Side-chain replacements in an antibody Fv against a stress-response A/B barrel protein

A surface that mixes charged and nonpolar side chains asks a binder to cover the hydrocarbon without stranding the charges away from water or a partner. The largely helical site on the stress-response A/B barrel domain-containing protein from the Bacteroidota/Chlorobiota group posed this problem, with leucines and valines lying among lysines and glutamates.

Target sequence: MLKHIVMFKLKEDYQGKDKSSLAKEIKEALEKLPSLIPQIKHYEVGINQLDDPRAYDIVLVSAFENKDELEIYRNHSAHKKTLEFILERALDAKVVDYFI

Starting Fv: VH: DVQLQESGPSLVKPSQTLSLTCSVTGDSISIFWWSWIRKFPGNRLEYMGYVSYDGEIYYNPSLKSRISITRDTSKNQYYLDLNSVTTEDTATYYCANYMIRYWGQGTLVTVSA VL: DIVLTQSPATLSVTPGNSVSLSCRASQSIDDDLHWYQQKSHESPRLLIKFADERNSGIPSRFSGSGSGTDFTLSINSVETEDFGMYFCQQDGVLPHTFGGGTKLEIK

Structure prediction before any mutation:
Amino acid sequence: MLKHIVMFKLKEDYQGKDKSSLAKEIKEALEKLPSLIPQIKHYEVGINQLDDPRAYDIVLVSAFENKDELEIYRNHSAHKKTLEFILERALDAKVVDYFI
Amino acid sequence: DVQLQESGPSLVKPSQTLSLTCSVTGDSISIFWWSWIRKFPGNRLEYMGYVSYDGEIYYNPSLKSRISITRDTSKNQYYLDLNSVTTEDTATYYCANYMIRYWGQGTLVTVSA
Amino acid sequence: DIVLTQSPATLSVTPGNSVSLSCRASQSIDDDLHWYQQKSHESPRLLIKFADERNSGIPSRFSGSGSGTDFTLSINSVETEDFGMYFCQQDGVLPHTFGGGTKLEIK
């Protein structure tokens, strides 16, 4: 199993919406992907709830069978559209990939 | 609003290395994919490669032995090196946001003795 | 590599009329096709993403359609600022590739 973990730091506002609204929209958009992309084996989206100046705003915790299955997910048009939506609203992203 | 600006020499001699810098403002290169694309005389476009937000690199196989793409996130810049150039590498070079939301202005690089 | 074939190579049109530009892929790329406009001495501008999604700030007279191998960019009521080159581009399969372009010019 390959774990794919992504953290996003969001803009304070985007098109009149505040960070809290952006996080909710992103969570909803991400949560649609498991029904569209069968390669996803685990998919959890968390919104940061503790006040820390080091904290990012939202995390994706996901799992795939192997690297090839992760690449299928990355190249899926539903994922590309969702990622564009997220990155328009983001300041930074960090990724950790590891095998279990 | 994202802005990209290419910089580097406009003239390079055959067999030398073509080196370009893309300076990005308005967004961080720590998000998205950042690409190099070139346009040959006659309007043919070629995708050269990218560096991703997570540091992954892709090179077009047609260039793999000659191309290097690197980045410096502290300067918000990414770079193209193309080794062993010939006159066939004469083109306008663009840096671009992957997903191709924004392109730089482009810089013409002529390879000539 | 996926070949994108654009037709016609040149399209002459009187402003106010409507046109359609074709892009055909050598194999299925689902909806991973994007349309760009490039005017003389300018950088390319994204018009349509994912075959049919108009990019932010693009006038509603531009629309895209198609899936798989056959794609169309439509410009309803062409304006004088629309003249220039139009390219399709795919990012479904590496290396990403571009079509040869269609030149839209005044009739």
């Amino acid at each position: 199993m390959l774990k794919h973990i992504v953290m996003f730091k969001l803009k304070e506002d985007y098109q009149g919406k505040d960070k809290s609204s952006l996080a909710k929209e992103i969570k909803e958009a991400l949560e649609k992907l498991p029904s569209l992309i069968p390669q996803i084996k685990h998919y959890e989206v968390g919104i940061n709830q503790l006040d820390d100046p080091r904290a990012y705003d939202i995390v994706l915790v996901s799992a795939f069978e192997n690297k090839d299955e992760l690449e299928i997910y990355r190249n899926h048009s539903a994922h590309k559209k969702t990622l564009e939506f997220i990155l328009e609203r983001a300041l930074d992203a960090k990724v950790v990939d590891y095998f279990i | 609003d994202v802005q990209l600006q290419e910089s580097g020499p406009s003239l390079v001699k055959p067999s030398q290395t073509l080196s370009l810098t893309c300076s990005v403002t308005g967004d961080s290169i720590s998000i998205f994919w950042w690409s190099w694309i070139r346009k040959f005389p006659g309007n043919r476009l070629e995708y050269m490669g990218y560096v991703s937000y997570d540091g992954e690199i892709y090179y077009n196989p047609s260039l793999k032995s000659r191309i290097s793409i690197t980045r410096d996130t502290s300067k918000n810049q990414y770079y193209l090196d193309l080794n062993s150039v010939t006159t066939e590498d004469t083109a306008t070079y663009y840096c671009a946001n992957y997903m191709i939301r924004y392109w730089g202005q482009g810089t013409l690089v002529t390879v000539s003795a | 590599d996926i070949v994108l074939t654009q037709s016609p190579a040149t399209l002459s049109v009187t402003p106010g009329n409507s046109v359609s530009l074709s892009c055909r892929a050598s194999q299925s790329i689902d909806d991973d096709l994007h349309w760009y406009q490039q005017k003389s001495h300018e950088s390319p501008r994204l018009l349509i993403k994912f075959a049919d999604e108009r990019n932010s700030g693009i006038p509603s007279r531009f629309s895209g359609s198609g899936s798989g191998t056959d794609f169309t960019l439509s410009i309803n009521s062409v304006e004088t600022e629309d003249f220039g080159m139009y390219f399709c581009q795919q990012d479904g399969v590496l290396p990403h590739t571009f079509g040869g372009g269609t030149k839209l010019e005044i009739k």

All structures and outcomes here came from computational prediction rather than measurement, and real binding may differ. Binder residues carry the prefix HC (heavy chain) or LC (light chain), and unprefixed residues belong to the target. Numbering is sequential along each chain. Each trial was built on and compared with the current lead, the best design up to that point.

In the first trial, HC Y98F ranked about level with the starting design. Neither tyrosine nor phenylalanine at this CDR-H3 position held a steady contact with the target, so removing the hydroxyl cost no evident interaction.

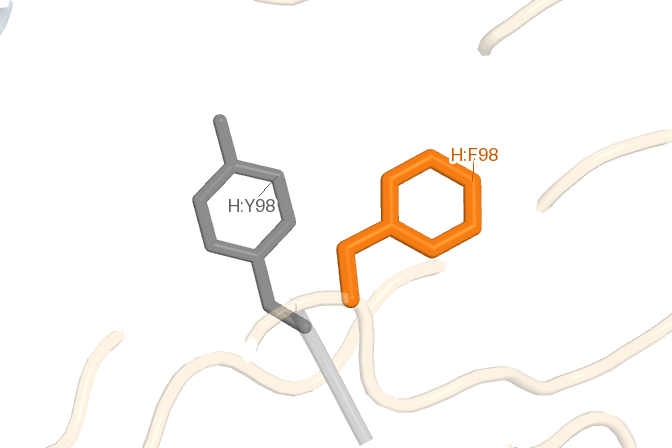
HC Y98F, with the old side chain gray and the new one orange; target residues, blue in close-ups, are too distant to appear here. The close-ups each come from a single predicted structure, whose polar contacts are dashed; some don't hold up in repeat predictions, and the text doesn't count them.

LC G92D had a neutral predicted effect. The CDR-L3 glycine had grazed Lys80, and aspartate only skimmed Asn75 and Lys80, forming no salt bridge despite its complementary charge.

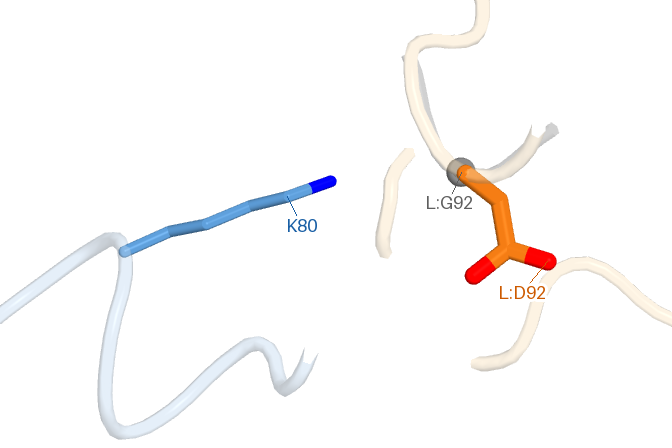
LC G92D beside target Lys80.

Computed binding held steady with HC I31L. In CDR-H1, isoleucine had rested against Leu87, Ala90, Asp92 and Ala93, whereas leucine met Ala90, Leu91 and Asp92. This mostly nonpolar patch apparently accepted either isomer.

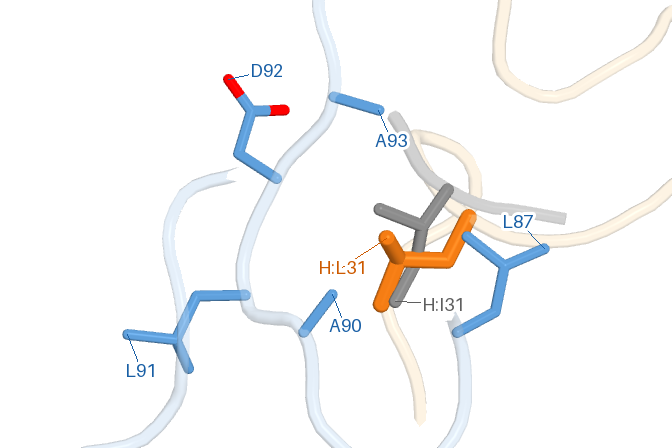
HC I31L among target Leu87, Ala90, Leu91, Asp92 and Ala93.

LC D32S outperformed the starting design in silico and became the current lead. The CDR-L1 aspartate had formed a salt bridge with Lys80, while serine merely brushed Ser77, so the contacts alone did not explain the gain. Possibly, with LC Asp91 already paired to Lys80, another carboxylate cost more in desolvation and repulsion than it returned.

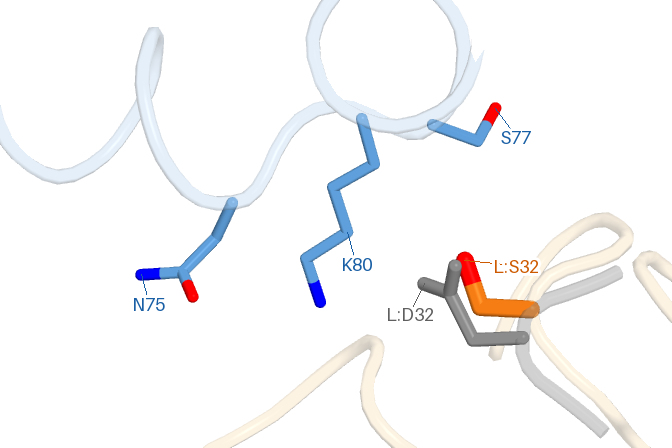
LC D32S near target Asn75, Ser77 and Lys80.

The pair HC F32Y/LC F50Y left the modelled interaction about as strong as before. The CDR-H1 ring still lay against Leu87, and the CDR-L2 ring against Ser77, Lys80 and Lys81. Neither new hydroxyl found a hydrogen bond to the target, and HC Trp33 lost contact with Leu87.

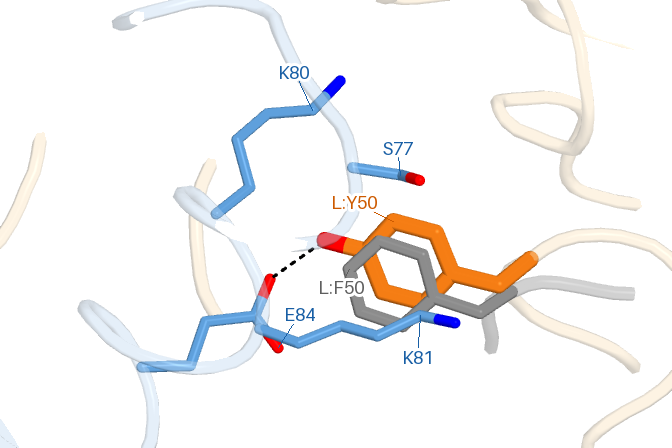
LC F50Y with target Ser77, Lys80, Lys81 and Glu84.

LC V93T ranked alongside the current lead. Neither valine nor the similarly shaped, more polar threonine engaged the target steadily from CDR-L3. Elsewhere, HC Ile31 gained contact with Ala93 while HC Trp33 parted from Leu87.

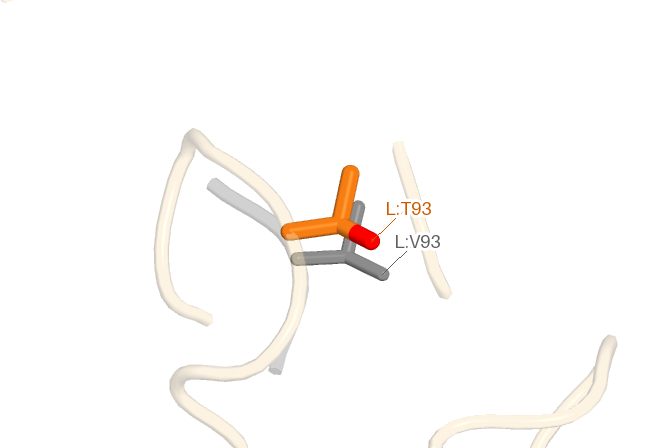
LC V93T, with no target residue near enough to draw.

For HC D54L, the predicted effect was neutral. The CDR-H2 aspartate had touched Val95, and leucine extended along the strand to Ala93 and Lys94 as well, while HC Tyr53 reached Leu83. However, HC Glu56 now sat near the like-charged Asp97, which may have offset the added packing.

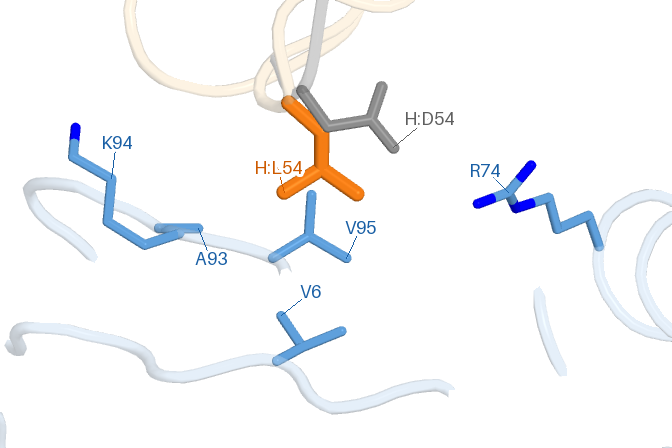
HC D54L with target Arg74, Ala93, Lys94 and Val95.

Computed binding went up with HC F32W/E56Y, and both replacements were carried forward. In CDR-H1, phenylalanine had met only Leu87, whereas the larger indole spanned Glu84, Leu87 and Glu88 along the helix. In CDR-H2, glutamate had scarcely reached Arg74, whereas tyrosine lay against it and hydrogen-bonded to Glu71. HC Trp33 lost its Leu87 contact. Broader aromatic coverage plausibly helped, but the two contributions could not be separated.

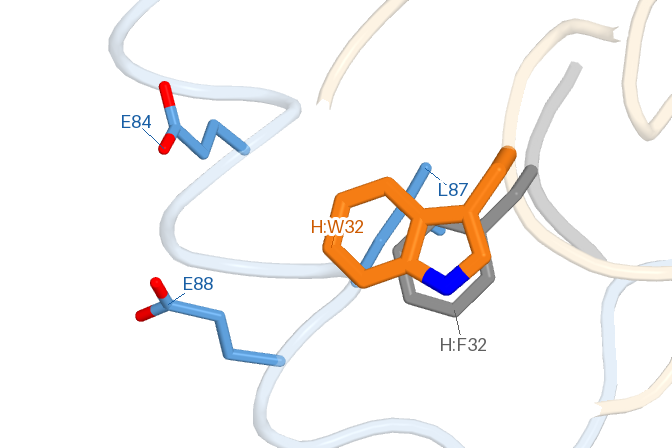
HC F32W against target Glu84, Leu87 and Glu88.

LC L94Y matched the new lead in silico. Leucine and tyrosine both leaned on Asn75 from CDR-L3, and the larger ring found no additional partner.

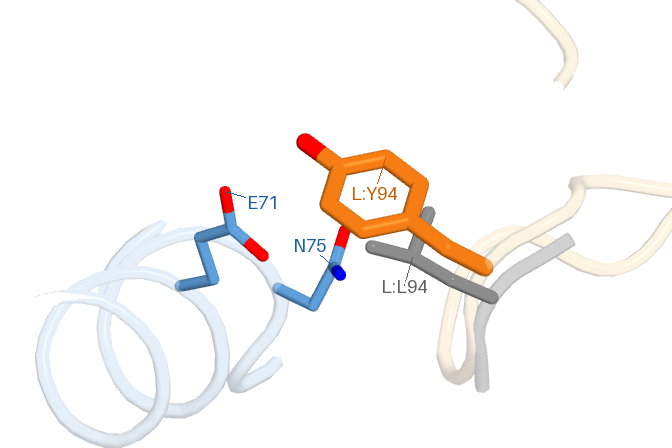
LC L94Y near target Glu71 and Asn75.

With HC Y56W, the ranking was essentially unchanged. Tryptophan kept the contact with Arg74 and reached Lys67, but gave up the hydrogen bond to Glu71. Aromatic faces associate well with guanidinium groups, which may be why either ring served.

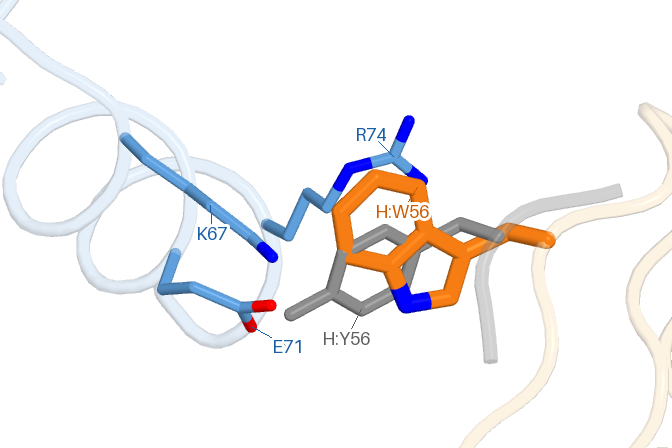
HC Y56W with target Lys67, Glu71 and Arg74.

HC D54N/Y56I ranked far worse. In the current lead, HC Asp54 formed a salt bridge with Arg74; asparagine lost this while staying against Val95. Isoleucine lacked the tyrosine's hydrogen bond to Glu71 and hardly reached Arg74. The loosened hold on that arginine was a likely cause, although neither replacement was tested alone.

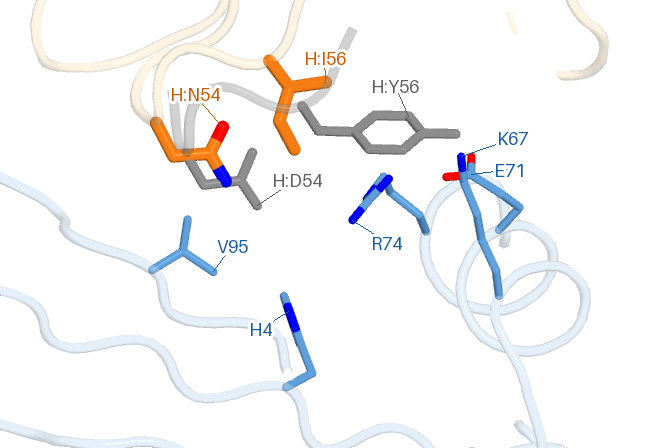
HC D54N/Y56I with target Glu71, Arg74 and Val95.

The modelled interaction got weaker with HC Y56R. Arginine formed a salt bridge with Asp97, and HC Tyr53 gained contact with Val95, but the Glu71 hydrogen bond disappeared and a positive charge now lay against Arg74. Since tryptophan had shed the same bond without penalty, repulsion or loss of the ring seemed the better explanation.

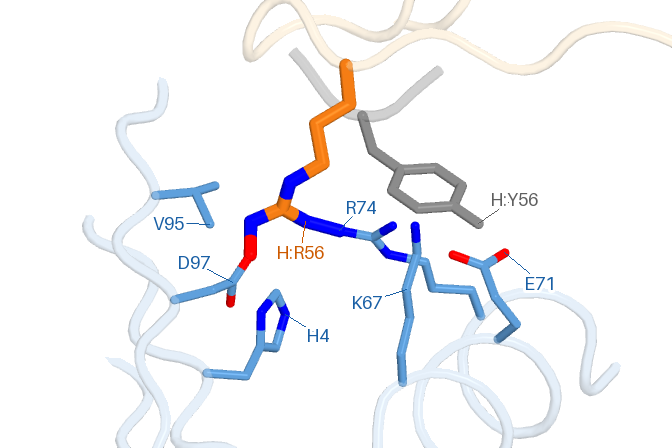
HC Y56R with target Glu71, Arg74, Val95 and Asp97.

HC Y50F/LC E53L made no appreciable difference to computed binding. The CDR-H2 position had no stable target contact with either ring. In CDR-L2, leucine exchanged a salt bridge with Lys81 for a glancing contact, suggesting that this ion pair was dispensable.

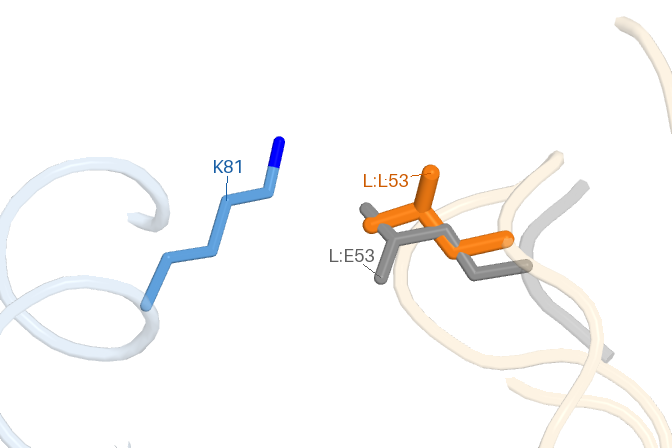
LC E53L beside target Lys81.

The predicted effect of HC Y53F/M99Q was negative. Phenylalanine in CDR-H2 kept the contacts with Leu83 and Ala93 and added Leu87. In CDR-H3, methionine had lain against Lys80 and Glu84, but glutamine retained only Glu84. A polar amide may have suited this stretch of helix poorly, though the missing tyrosine hydroxyl could also have mattered.

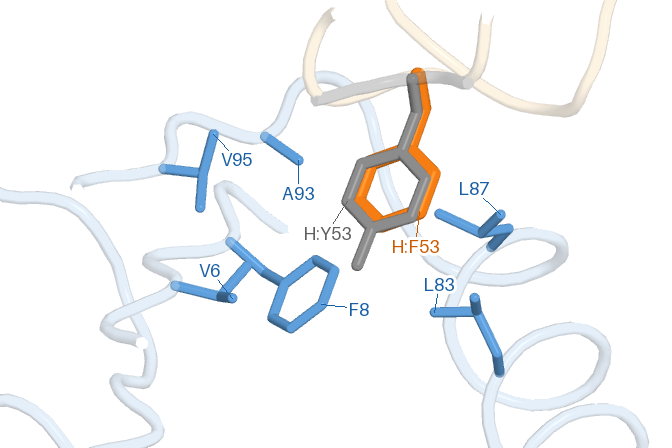
HC Y53F among target Val6, Phe8, Leu83, Leu87, Ala93 and Val95.

HC Y98A/LC D91S underperformed in silico by a wide margin. Serine in CDR-L3 preserved a backbone hydrogen bond with Lys80 but lost the aspartate's salt bridge and packing there. Alanine removed the CDR-H3 ring that had grazed the same lysine, and LC Phe50 lost contact with Ser77. Leaving Lys80 without a countercharge was a plausible cause, but so was a cavity in place of the ring.

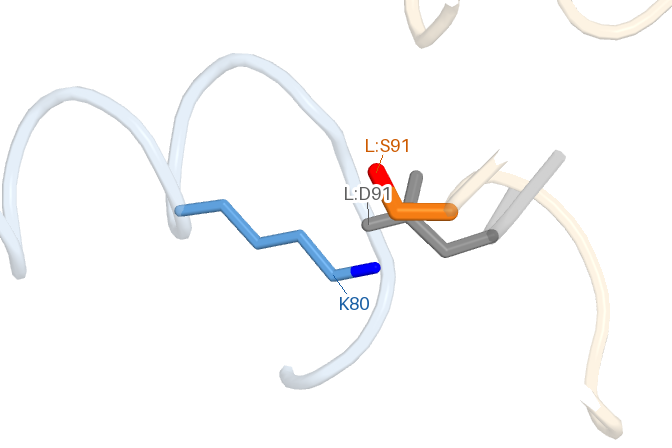
LC D91S beside target Lys80.

HC M99F strengthened the modelled interaction and was retained. Methionine had contacted Lys80 and Glu84; phenylalanine kept both and reached Leu83 and Leu87, although LC Phe50 no longer lay against Lys80. The ring probably covered the helix's nonpolar face more fully, consistent with the poorer result of the glutamine-containing pair.

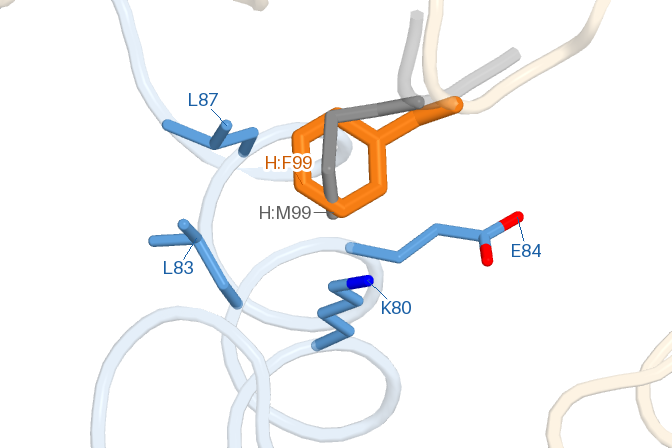
HC M99F against target Lys80, Leu83, Glu84 and Leu87.

Computed binding went down with HC I31R. Isoleucine had sat against Leu87, Ala90 and Asp92. Arginine hydrogen-bonded to the backbones of Leu87 and Ala90 and touched Leu91, while HC Trp33 gained contact with Lys80, but the new charge approached Lys11. Repulsion and desolvation may have outweighed these gains at a position where leucine had been tolerated.

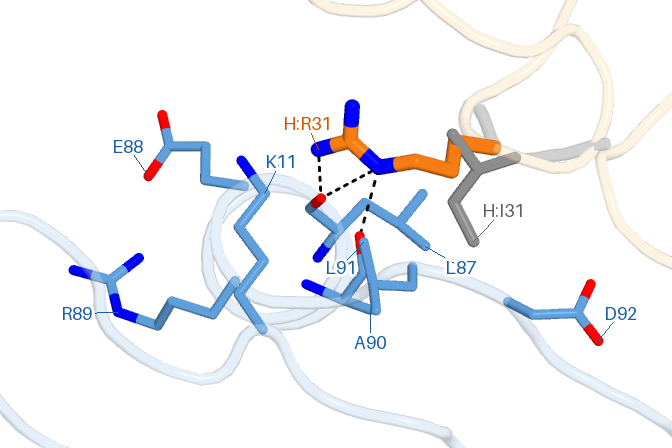
HC I31R with target Lys11, Leu87, Ala90, Leu91 and Asp92.

The best design overall combined HC F32W/E56Y/M99F with LC D32S. It ranked far better than the start, and its interface was predicted with moderate confidence.

Final Fv: VH: DVQLQESGPSLVKPSQTLSLTCSVTGDSISIWWWSWIRKFPGNRLEYMGYVSYDGYIYYNPSLKSRISITRDTSKNQYYLDLNSVTTEDTATYYCANYFIRYWGQGTLVTVSA VL: DIVLTQSPATLSVTPGNSVSLSCRASQSIDDSLHWYQQKSHESPRLLIKFADERNSGIPSRFSGSGSGTDFTLSINSVETEDFGMYFCQQDGVLPHTFGGGTKLEIK

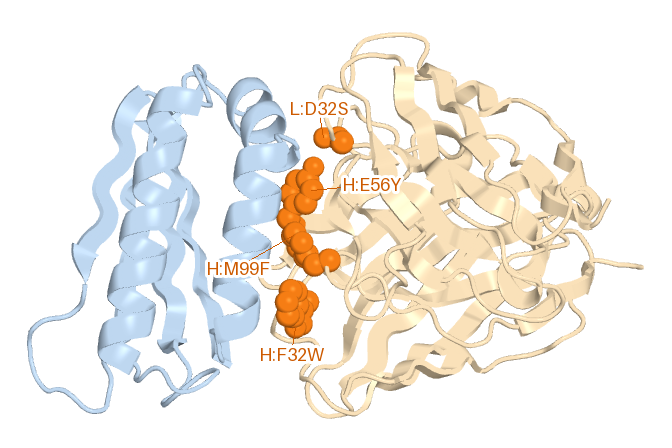
The final complex, with the target pale blue, the binder pale orange and side chains that differ from the start as orange spheres.

The predictions favored aromatic coverage of the helix around Leu83 and Leu87, supplied by HC Trp32, HC Trp33, HC Tyr53 and HC Phe99, with the clearest evidence for the phenylalanine. Beside this core, they favored an aliphatic residue at HC position 31, and tyrosine or tryptophan at HC position 56 against Arg74. Lys80 was held by LC Asp91 and HC Tyr98, with serine preferred to a further carboxylate at LC position 32. Salt bridges from LC Asp31 to Lys81 and from LC Lys49 to Glu84 were present but untested, whereas that from LC Glu53 appeared expendable.

The predictions disfavored arginine facing Arg74 or Lys11, even when it added polar contacts. They also argued against jointly removing HC Asp54 and HC Tyr56, or HC Tyr98 and LC Asp91, and against combining HC Phe53 with HC Gln99. The preferred binder covered the leucines with rings, kept partners for Arg74 and Lys80, and avoided setting like charges side by side.